# Minibinder variants against a KTSC domain-containing protein

The target is a KTSC domain-containing protein from Comamonadaceae.

Target sequence: MPRQFTAPAALSDKPYVAIQAINVESNQVATIGYDAATKTLALTFTRGPGHVYHYPNVEPELHAEFMAAESKGKFFGEHIKPLPFDKFPARTNATTRSGGEATA

Starting binder: SSSSEDDDEAISEVWLAEEASDYREKIKAGGKSTGELKKELFDKLLSDAKDVAKHNKKAIIKSLKEVKEANPEFAKVFDKVIKEVEKL

Every structure and outcome here is a computed view of the interface, not a laboratory measurement.

## 1. Trp15Tyr and His55Glu

Binder Trp15, in the first helix, hydrogen-bonds to target Gln28 and lies against target Arg47. Binder His55, in the second helix, grazes target Asn27.

Predicted affinity is lower, so the starting binder remains the current lead. The variant cannot be placed reliably on the target, leaving no contacts to explain the decline.

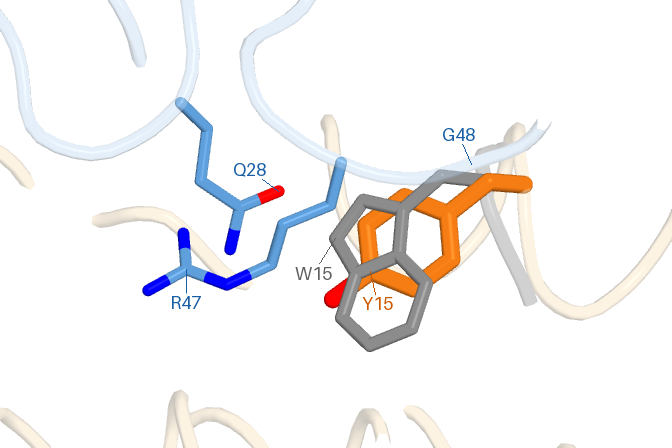
Trp15Tyr beside target Gln28, Arg47 and Gly48, with the old side chain gray, the new one orange and target residues blue. In every panel, a dashed line is a polar contact in that particular model; a bond that most other predictions lack is treated as absent in the text.

## 2. Asp7Gly and Asp8Ile

Binder Asp7, in the opening loop, rests against target Lys74. Binder Asp8, in the first helix, makes a backbone hydrogen bond to target Gln28.

Computed binding goes up sharply, and this design becomes the current lead. Ile8 keeps the bond and adds packing against Gln28, while Gly7 only skims the target. Binder Ala10 and His55 gain hydrogen bonds to target Lys81 and Asn27, respectively. A more flexible loop and a larger nonpolar side chain may seat the helix better, though their effects cannot be separated.

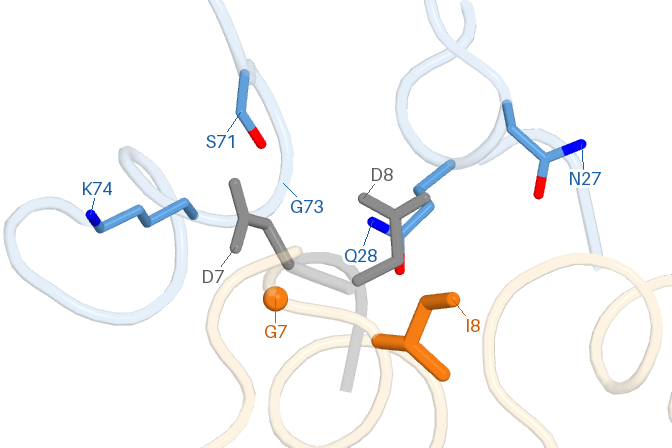
Asp7Gly and Asp8Ile near target Gln28, Gly73 and Lys74.

## 3. Asp6Ser and Glu19Phe

The backbone of binder loop residue Asp6 hydrogen-bonds to target Gln28. Binder Glu19, in the first helix, covers target Gly48 and Pro49.

This design underperforms in silico by a wide margin. Phe19 covers the same residues, but Ser6 loses the bond and merely brushes target Lys74. Binder His55 also loses its bond to target Asn27. Weaker polar anchoring may outweigh the packing gained by binder Val14 and Trp15.

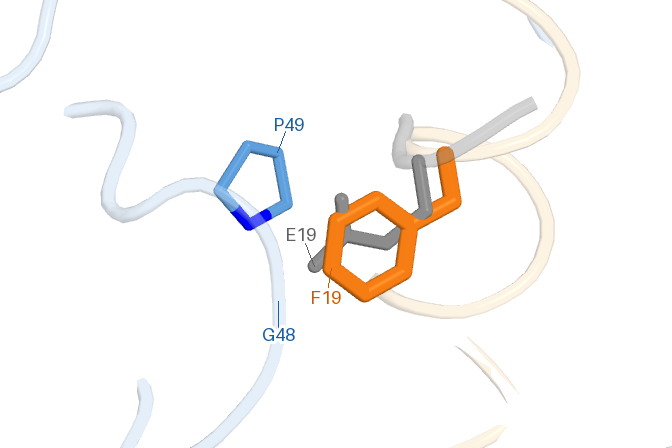
Glu19Phe beside target Gly48 and Pro49.

## 4. Gly7Glu and Glu19Met

Binder Gly7 lightly contacts target Gln28, Gly73 and Lys74, while binder Glu19 lies on the target's Gly48–Pro49 loop.

The pair is expected to reduce affinity greatly. Glu7 hydrogen-bonds to target Ser71 and presses against Gly73 and Lys74, and Met19 keeps the loop contacts. These contacts do not explain the loss.

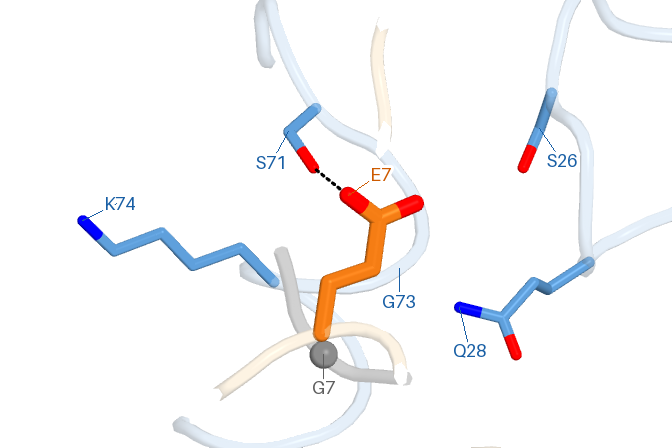
Gly7Glu among target Gln28, Ser71, Gly73 and Lys74.

## 5. Asp6Glu and Asp51Asn

Binder Asp6 has its backbone bond to target Gln28, and binder Asp51, in the second helix, forms a salt bridge with target Arg47.

Predicted affinity is much lower. Glu6 loses the bond and sits near the similarly negative target Glu78, while neutral Asn51 hardly engages Arg47. Both charge repulsion and the missing salt bridge are plausible causes.

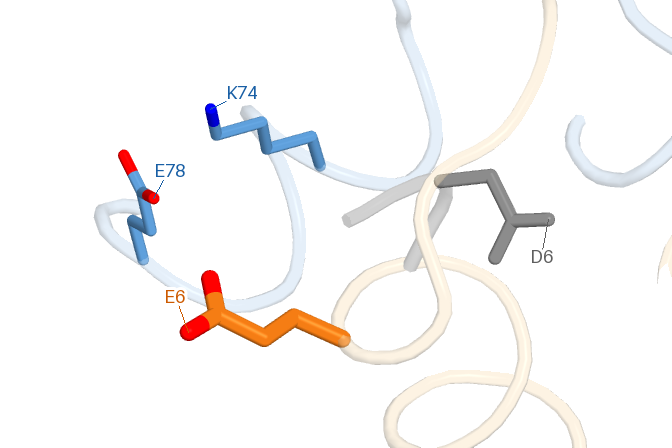
Asp6Glu near target Lys74 and Glu78, with the old binder overlaid on the new pose.

## 6. Ile8Ala and Glu13Asn

In the binder's first helix, Ile8 holds target Gln28 through packing and a backbone bond, and Glu13 forms a salt bridge with target Lys81.

Together, the replacements are predicted to be very harmful. Ala8 scarcely reaches Gln28. Asn13 meets target Phe5 but offers Lys81 only a hydrogen bond, and binder His55 leaves target Asn27. Reduced packing and the lost charge pair may both contribute.

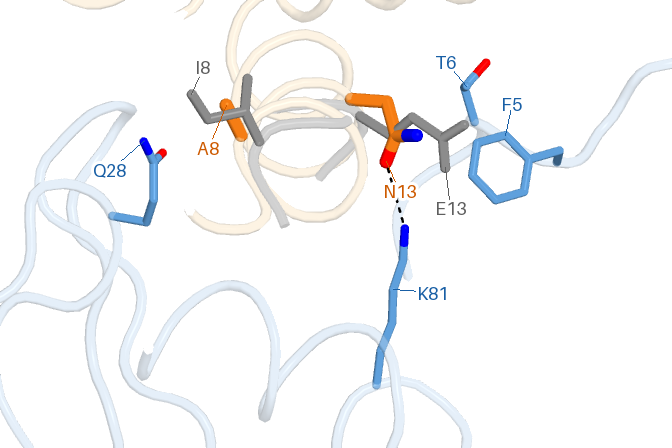
Ile8Ala and Glu13Asn with target Phe5, Thr6, Gln28 and Lys81.

## 7. Ile11Val and Glu69Tyr

Binder Ile11, in the first helix, nestles against target Gln28, Phe45, Gly73 and Phe76. Binder Glu69, in the third helix, forms a salt bridge with target Arg3.

The design outperforms the current lead in silico and takes its place. Val11 keeps the same partners, while Tyr69 gives up the bridge and grazes target Phe5. Binder Val14 gains contact with target Phe76, and binder Trp15 with target Gly48. The smaller valine may let the helix settle closer, although Tyr69 could also contribute.

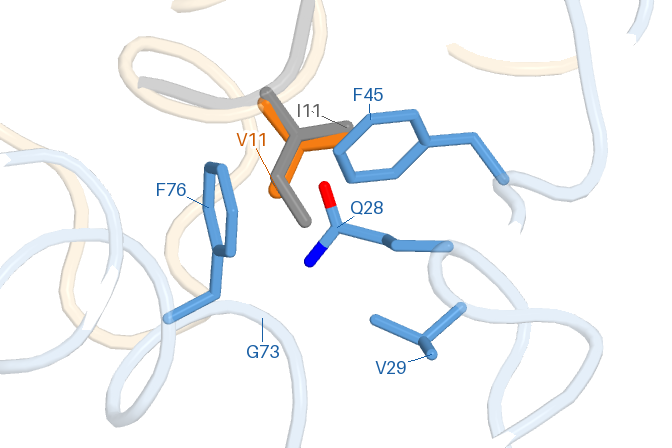
Ile11Val against target Gln28, Val29, Phe45, Gly73 and Phe76.

## 8. Gly7Glu and Glu19Met

This pair returns on the updated lead, where binder Gly7 still skims target Gln28, Gly73 and Lys74, and binder Glu19 covers target Gly48 and Pro49.

Computed binding goes down steeply. Glu7 again bonds to target Ser71 and Met19 keeps its partners, but binder Asp6 and Ile8 lose their hold on target Gln28. A side chain at position 7 may displace the binder's loop.

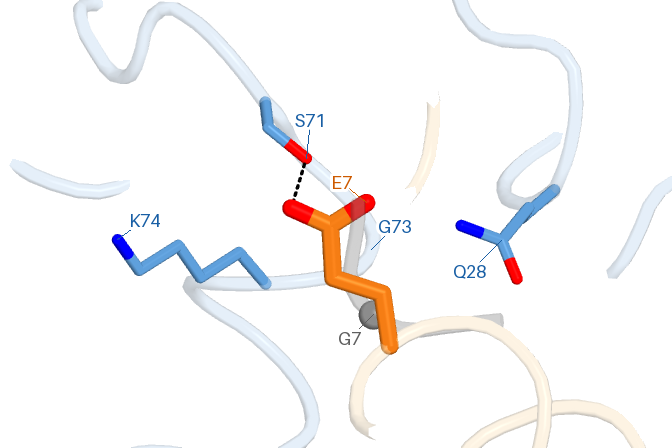
Gly7Glu beside target Gln28, Ser71, Gly73 and Lys74.

## 9. Val11Leu and Asn71Ser

Binder Val11 occupies the patch around target Phe45 and Phe76. Binder Asn71, in a loop, has no lasting contact with the target.

Predicted affinity is far lower. Leu11 reaches the same patch, but the packing gained by binder Val14 and Trp15 in design 7 disappears, as does binder Ile8's backbone bond. Since Ser71 also stays off the target, the likelier cause is the larger leucine propping the helix away.

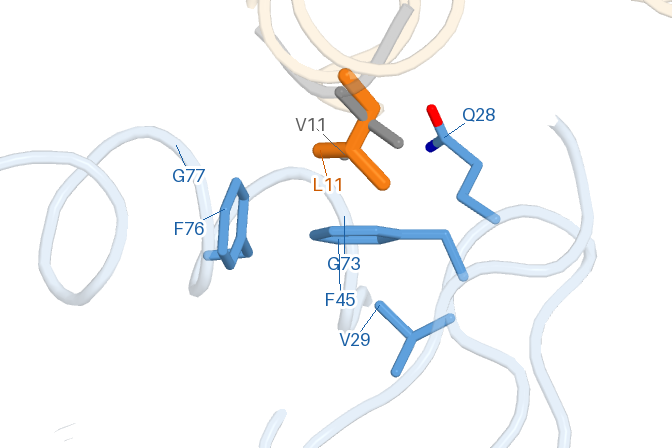
Val11Leu among target Gln28, Phe45, Gly73, Phe76 and Gly77.

## 10. Glu18Thr and Glu19Tyr

Binder Glu18, in the first helix, touches target Pro49, hydrogen-bonds to target His51 and Tyr53, and forms a salt bridge with target Lys87. Its neighbor Glu19 rests on target Gly48 and Pro49.

Computed binding is about unchanged, and the current lead stays. Thr18 keeps the Tyr53 bond but loses the His51 bond and the salt bridge. The binder shifts, with Tyr19 bonding to the backbone of target Gly48 and binder Asp22 to target His51, while the backbone bonds to target Gln28 break. Gains and losses appear to cancel.

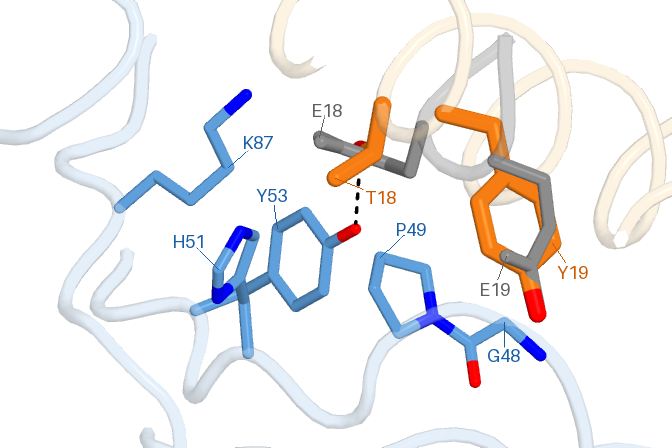
Glu18Thr and Glu19Tyr with target Gly48, Pro49, His51, Tyr53 and Lys87.

## 11. Arg24Asn and Val52Trp

Binder Arg24, in the first helix, makes no consistent target contact. Binder Val52, in the second, leans on target Arg47.

These replacements are expected to reduce affinity substantially. Asn24 stays out of the interface and Trp52 still meets Arg47, but the binder moves. Its Trp15 and Asp48 gain interactions, while its Asp6 and Ile8 release target Gln28. The bulky indole may force a less favorable pose.

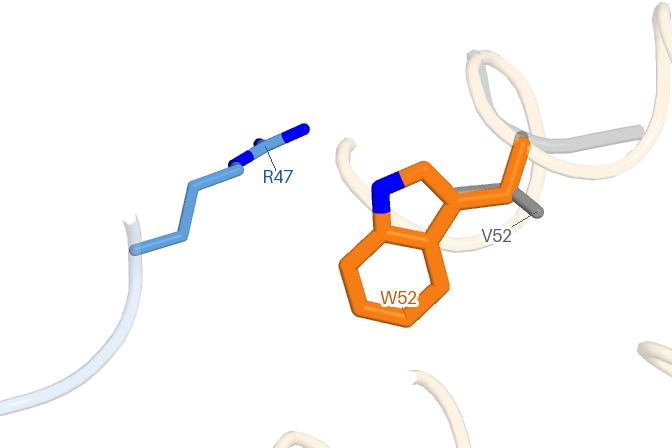
Val52Trp at target Arg47, with the old binder overlaid on the new pose.

## 12. Glu18Asp and Glu66Lys

Binder Glu18 engages target Pro49, His51, Tyr53 and Lys87. Binder Glu66, in the third helix, has no regular target partner.

Predicted affinity is higher, and both replacements enter the current lead. Asp18 retains the hydrogen bonds and salt bridge, and now packs against Tyr53 instead of Lys87, although binder Ile8 loses its contacts with target Gln28. The shorter acid may fit this polar site more snugly. Lys66 stays off the target, but an indirect effect is possible.

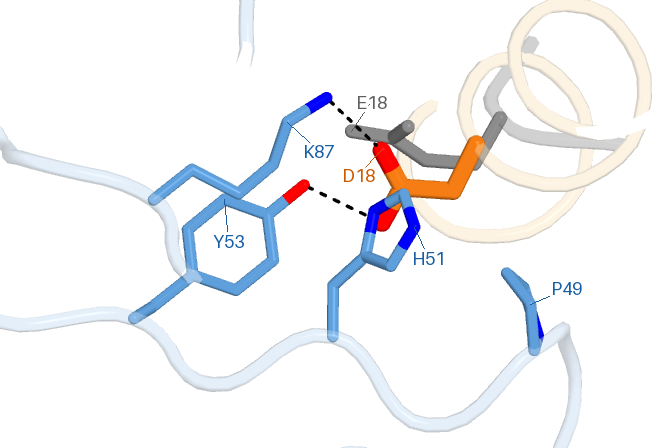
Glu18Asp beside target Pro49, His51, Tyr53 and Lys87.

## 13. Val11Ile and Asp18Val

Binder Val11 sits against target Phe45 and Phe76, while binder Asp18 bonds to target His51, Tyr53 and Lys87.

The design underperforms badly in silico, and no dependable bound arrangement emerges. Valine's side chain cannot supply aspartate's hydrogen bonds or charge, which probably matters, though the added bulk at position 11 may share the blame.

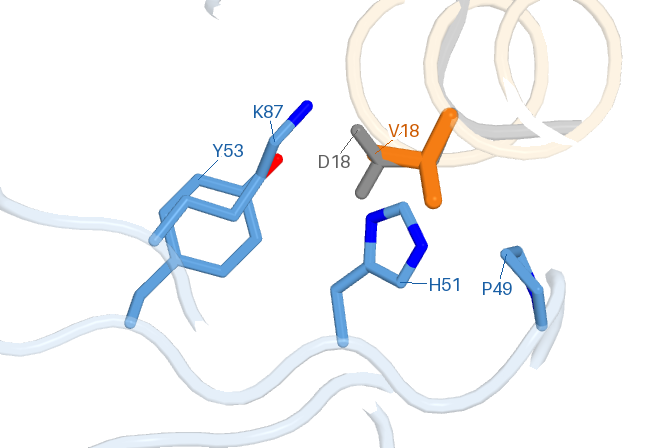
Asp18Val near target Pro49, His51, Tyr53 and Lys87, with the variant overlaid on the earlier design's pose.

## 14. Val11Leu and Lys44Gln

Binder Val11 contacts target Gln28, Phe45, Gly73 and Phe76. Binder Lys44, in the second helix, just reaches target Gly48 and Pro49.

Computed binding goes down. Leu11 keeps valine's partners, and Gln44 has no persistent contact. The contacts reveal little, but another decline with leucine suggests that it fits this patch less well.

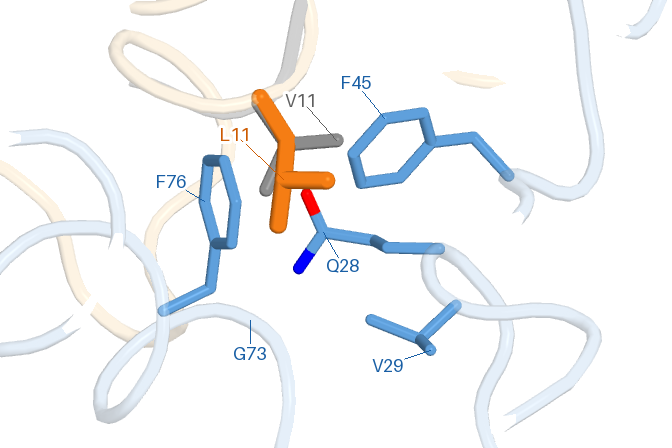
Val11Leu against target Gln28, Val29, Phe45, Gly73 and Phe76.

## 15. Glu19Met and Tyr69Lys

Binder Glu19 lies over target Gly48 and Pro49. In the current lead, binder Tyr69 rests against target Arg3 and hydrogen-bonds to it.

The pair is predicted to be harmless but brings no clear gain, so it is not kept. Met19 preserves the loop contacts, while Lys69 leaves Arg3. Unless opposing effects cancel, neither the charge at position 19 nor the Arg3 contact seems essential. This points toward Gly7Glu as the problem in designs 4 and 8.

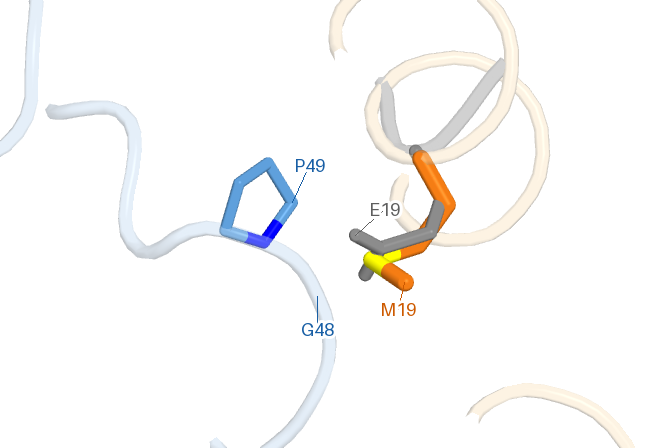
Glu19Met beside target Gly48 and Pro49.

## 16. Val11Ile and Glu13Tyr

Binder Val11 faces the target's Phe45–Phe76 patch, and binder Glu13 pairs with target Lys81.

This combination is expected to reduce affinity. Ile11 keeps the same neighbors, while Tyr13 trades the salt bridge for contact with target Thr6. Binder Ala10 loses its bond to target Lys81, and binder Asp18 its packing against target Tyr53. Releasing Lys81 is a plausible cost, perhaps compounded by the larger isoleucine.

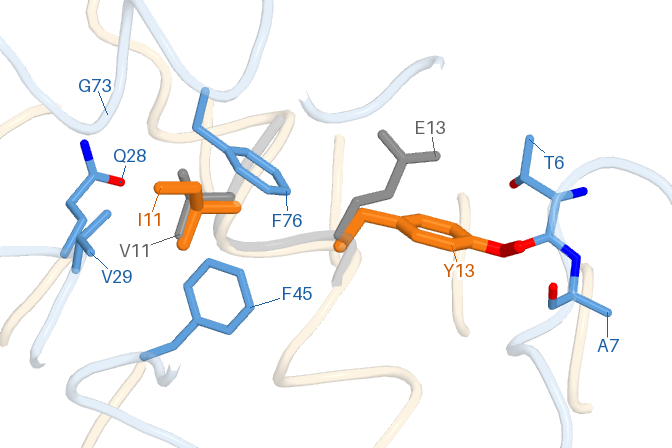
Val11Ile and Glu13Tyr with target Thr6, Gln28, Phe45 and Phe76.

## 17. Asp6Glu and Glu19Met

Binder Asp6 bonds through its backbone to target Gln28, and binder Glu19 contacts target Gly48 and Pro49.

Predicted affinity is lower, and the current lead stands. Met19 keeps its contacts, but Glu6 loses the bond and approaches target Glu78, as in design 5. Because methionine appears tolerated in design 15, the longer acid at position 6 is the likelier cause.

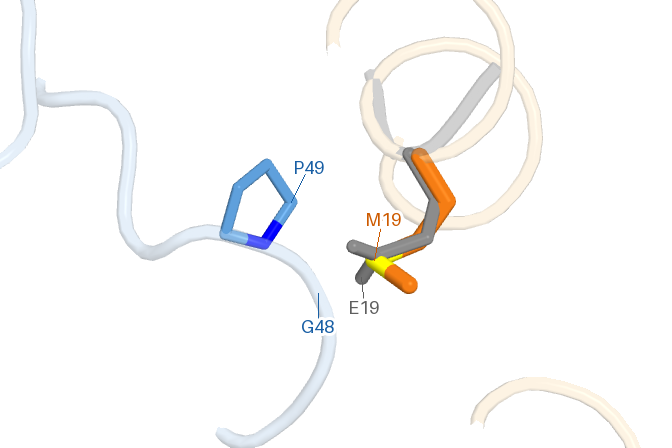
Glu19Met next to target Gly48 and Pro49.

## The best design and what the target favors

Design 12 is the best overall, with much higher predicted affinity than the start and a confidently modelled interface. It carries Asp7Gly, Asp8Ile, Ile11Val, Glu18Asp, Glu66Lys and Glu69Tyr.

Final binder: SSSSEDGIEAVSEVWLADEASDYREKIKAGGKSTGELKKELFDKLLSDAKDVAKHNKKAIIKSLKKVKYANPEFAKVFDKVIKEVEKL

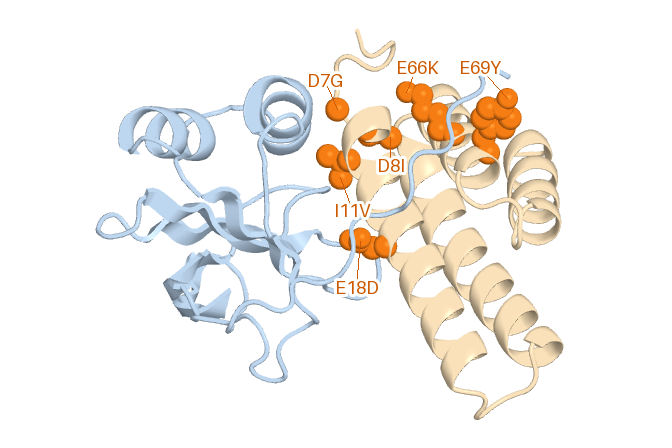
The final complex, with the target pale blue, the binder pale orange and side chains that differ from the start as orange spheres.

Because the replacements come in pairs, preferences at single positions are inferences. The binder's first helix carries most of the interface. The predictions favor compact nonpolar side chains, Val11 and Val14, against target Phe45 and Phe76. They also favor acids nearby: binder Glu13 for target Lys81, and the short binder Asp18 for target His51, Tyr53 and Lys87.

Around this core, binder Trp15, Asp48, Asp51 and Val52 surround target Arg47 with packing and negative charge, and binder His55 bonds to target Asn27. Near target Gln28, the favored binder stretch is Asp6, a flexible Gly7 and a nonpolar Ile8. Binder positions 19 and 69 appear more permissive.

The predictions argue against extra bulk at binder positions 7, 11 and 52, a longer acid at 6 near target Glu78, a nonpolar side chain at 18, and neutral residues in place of the salt-bridging acids at 13 and 51.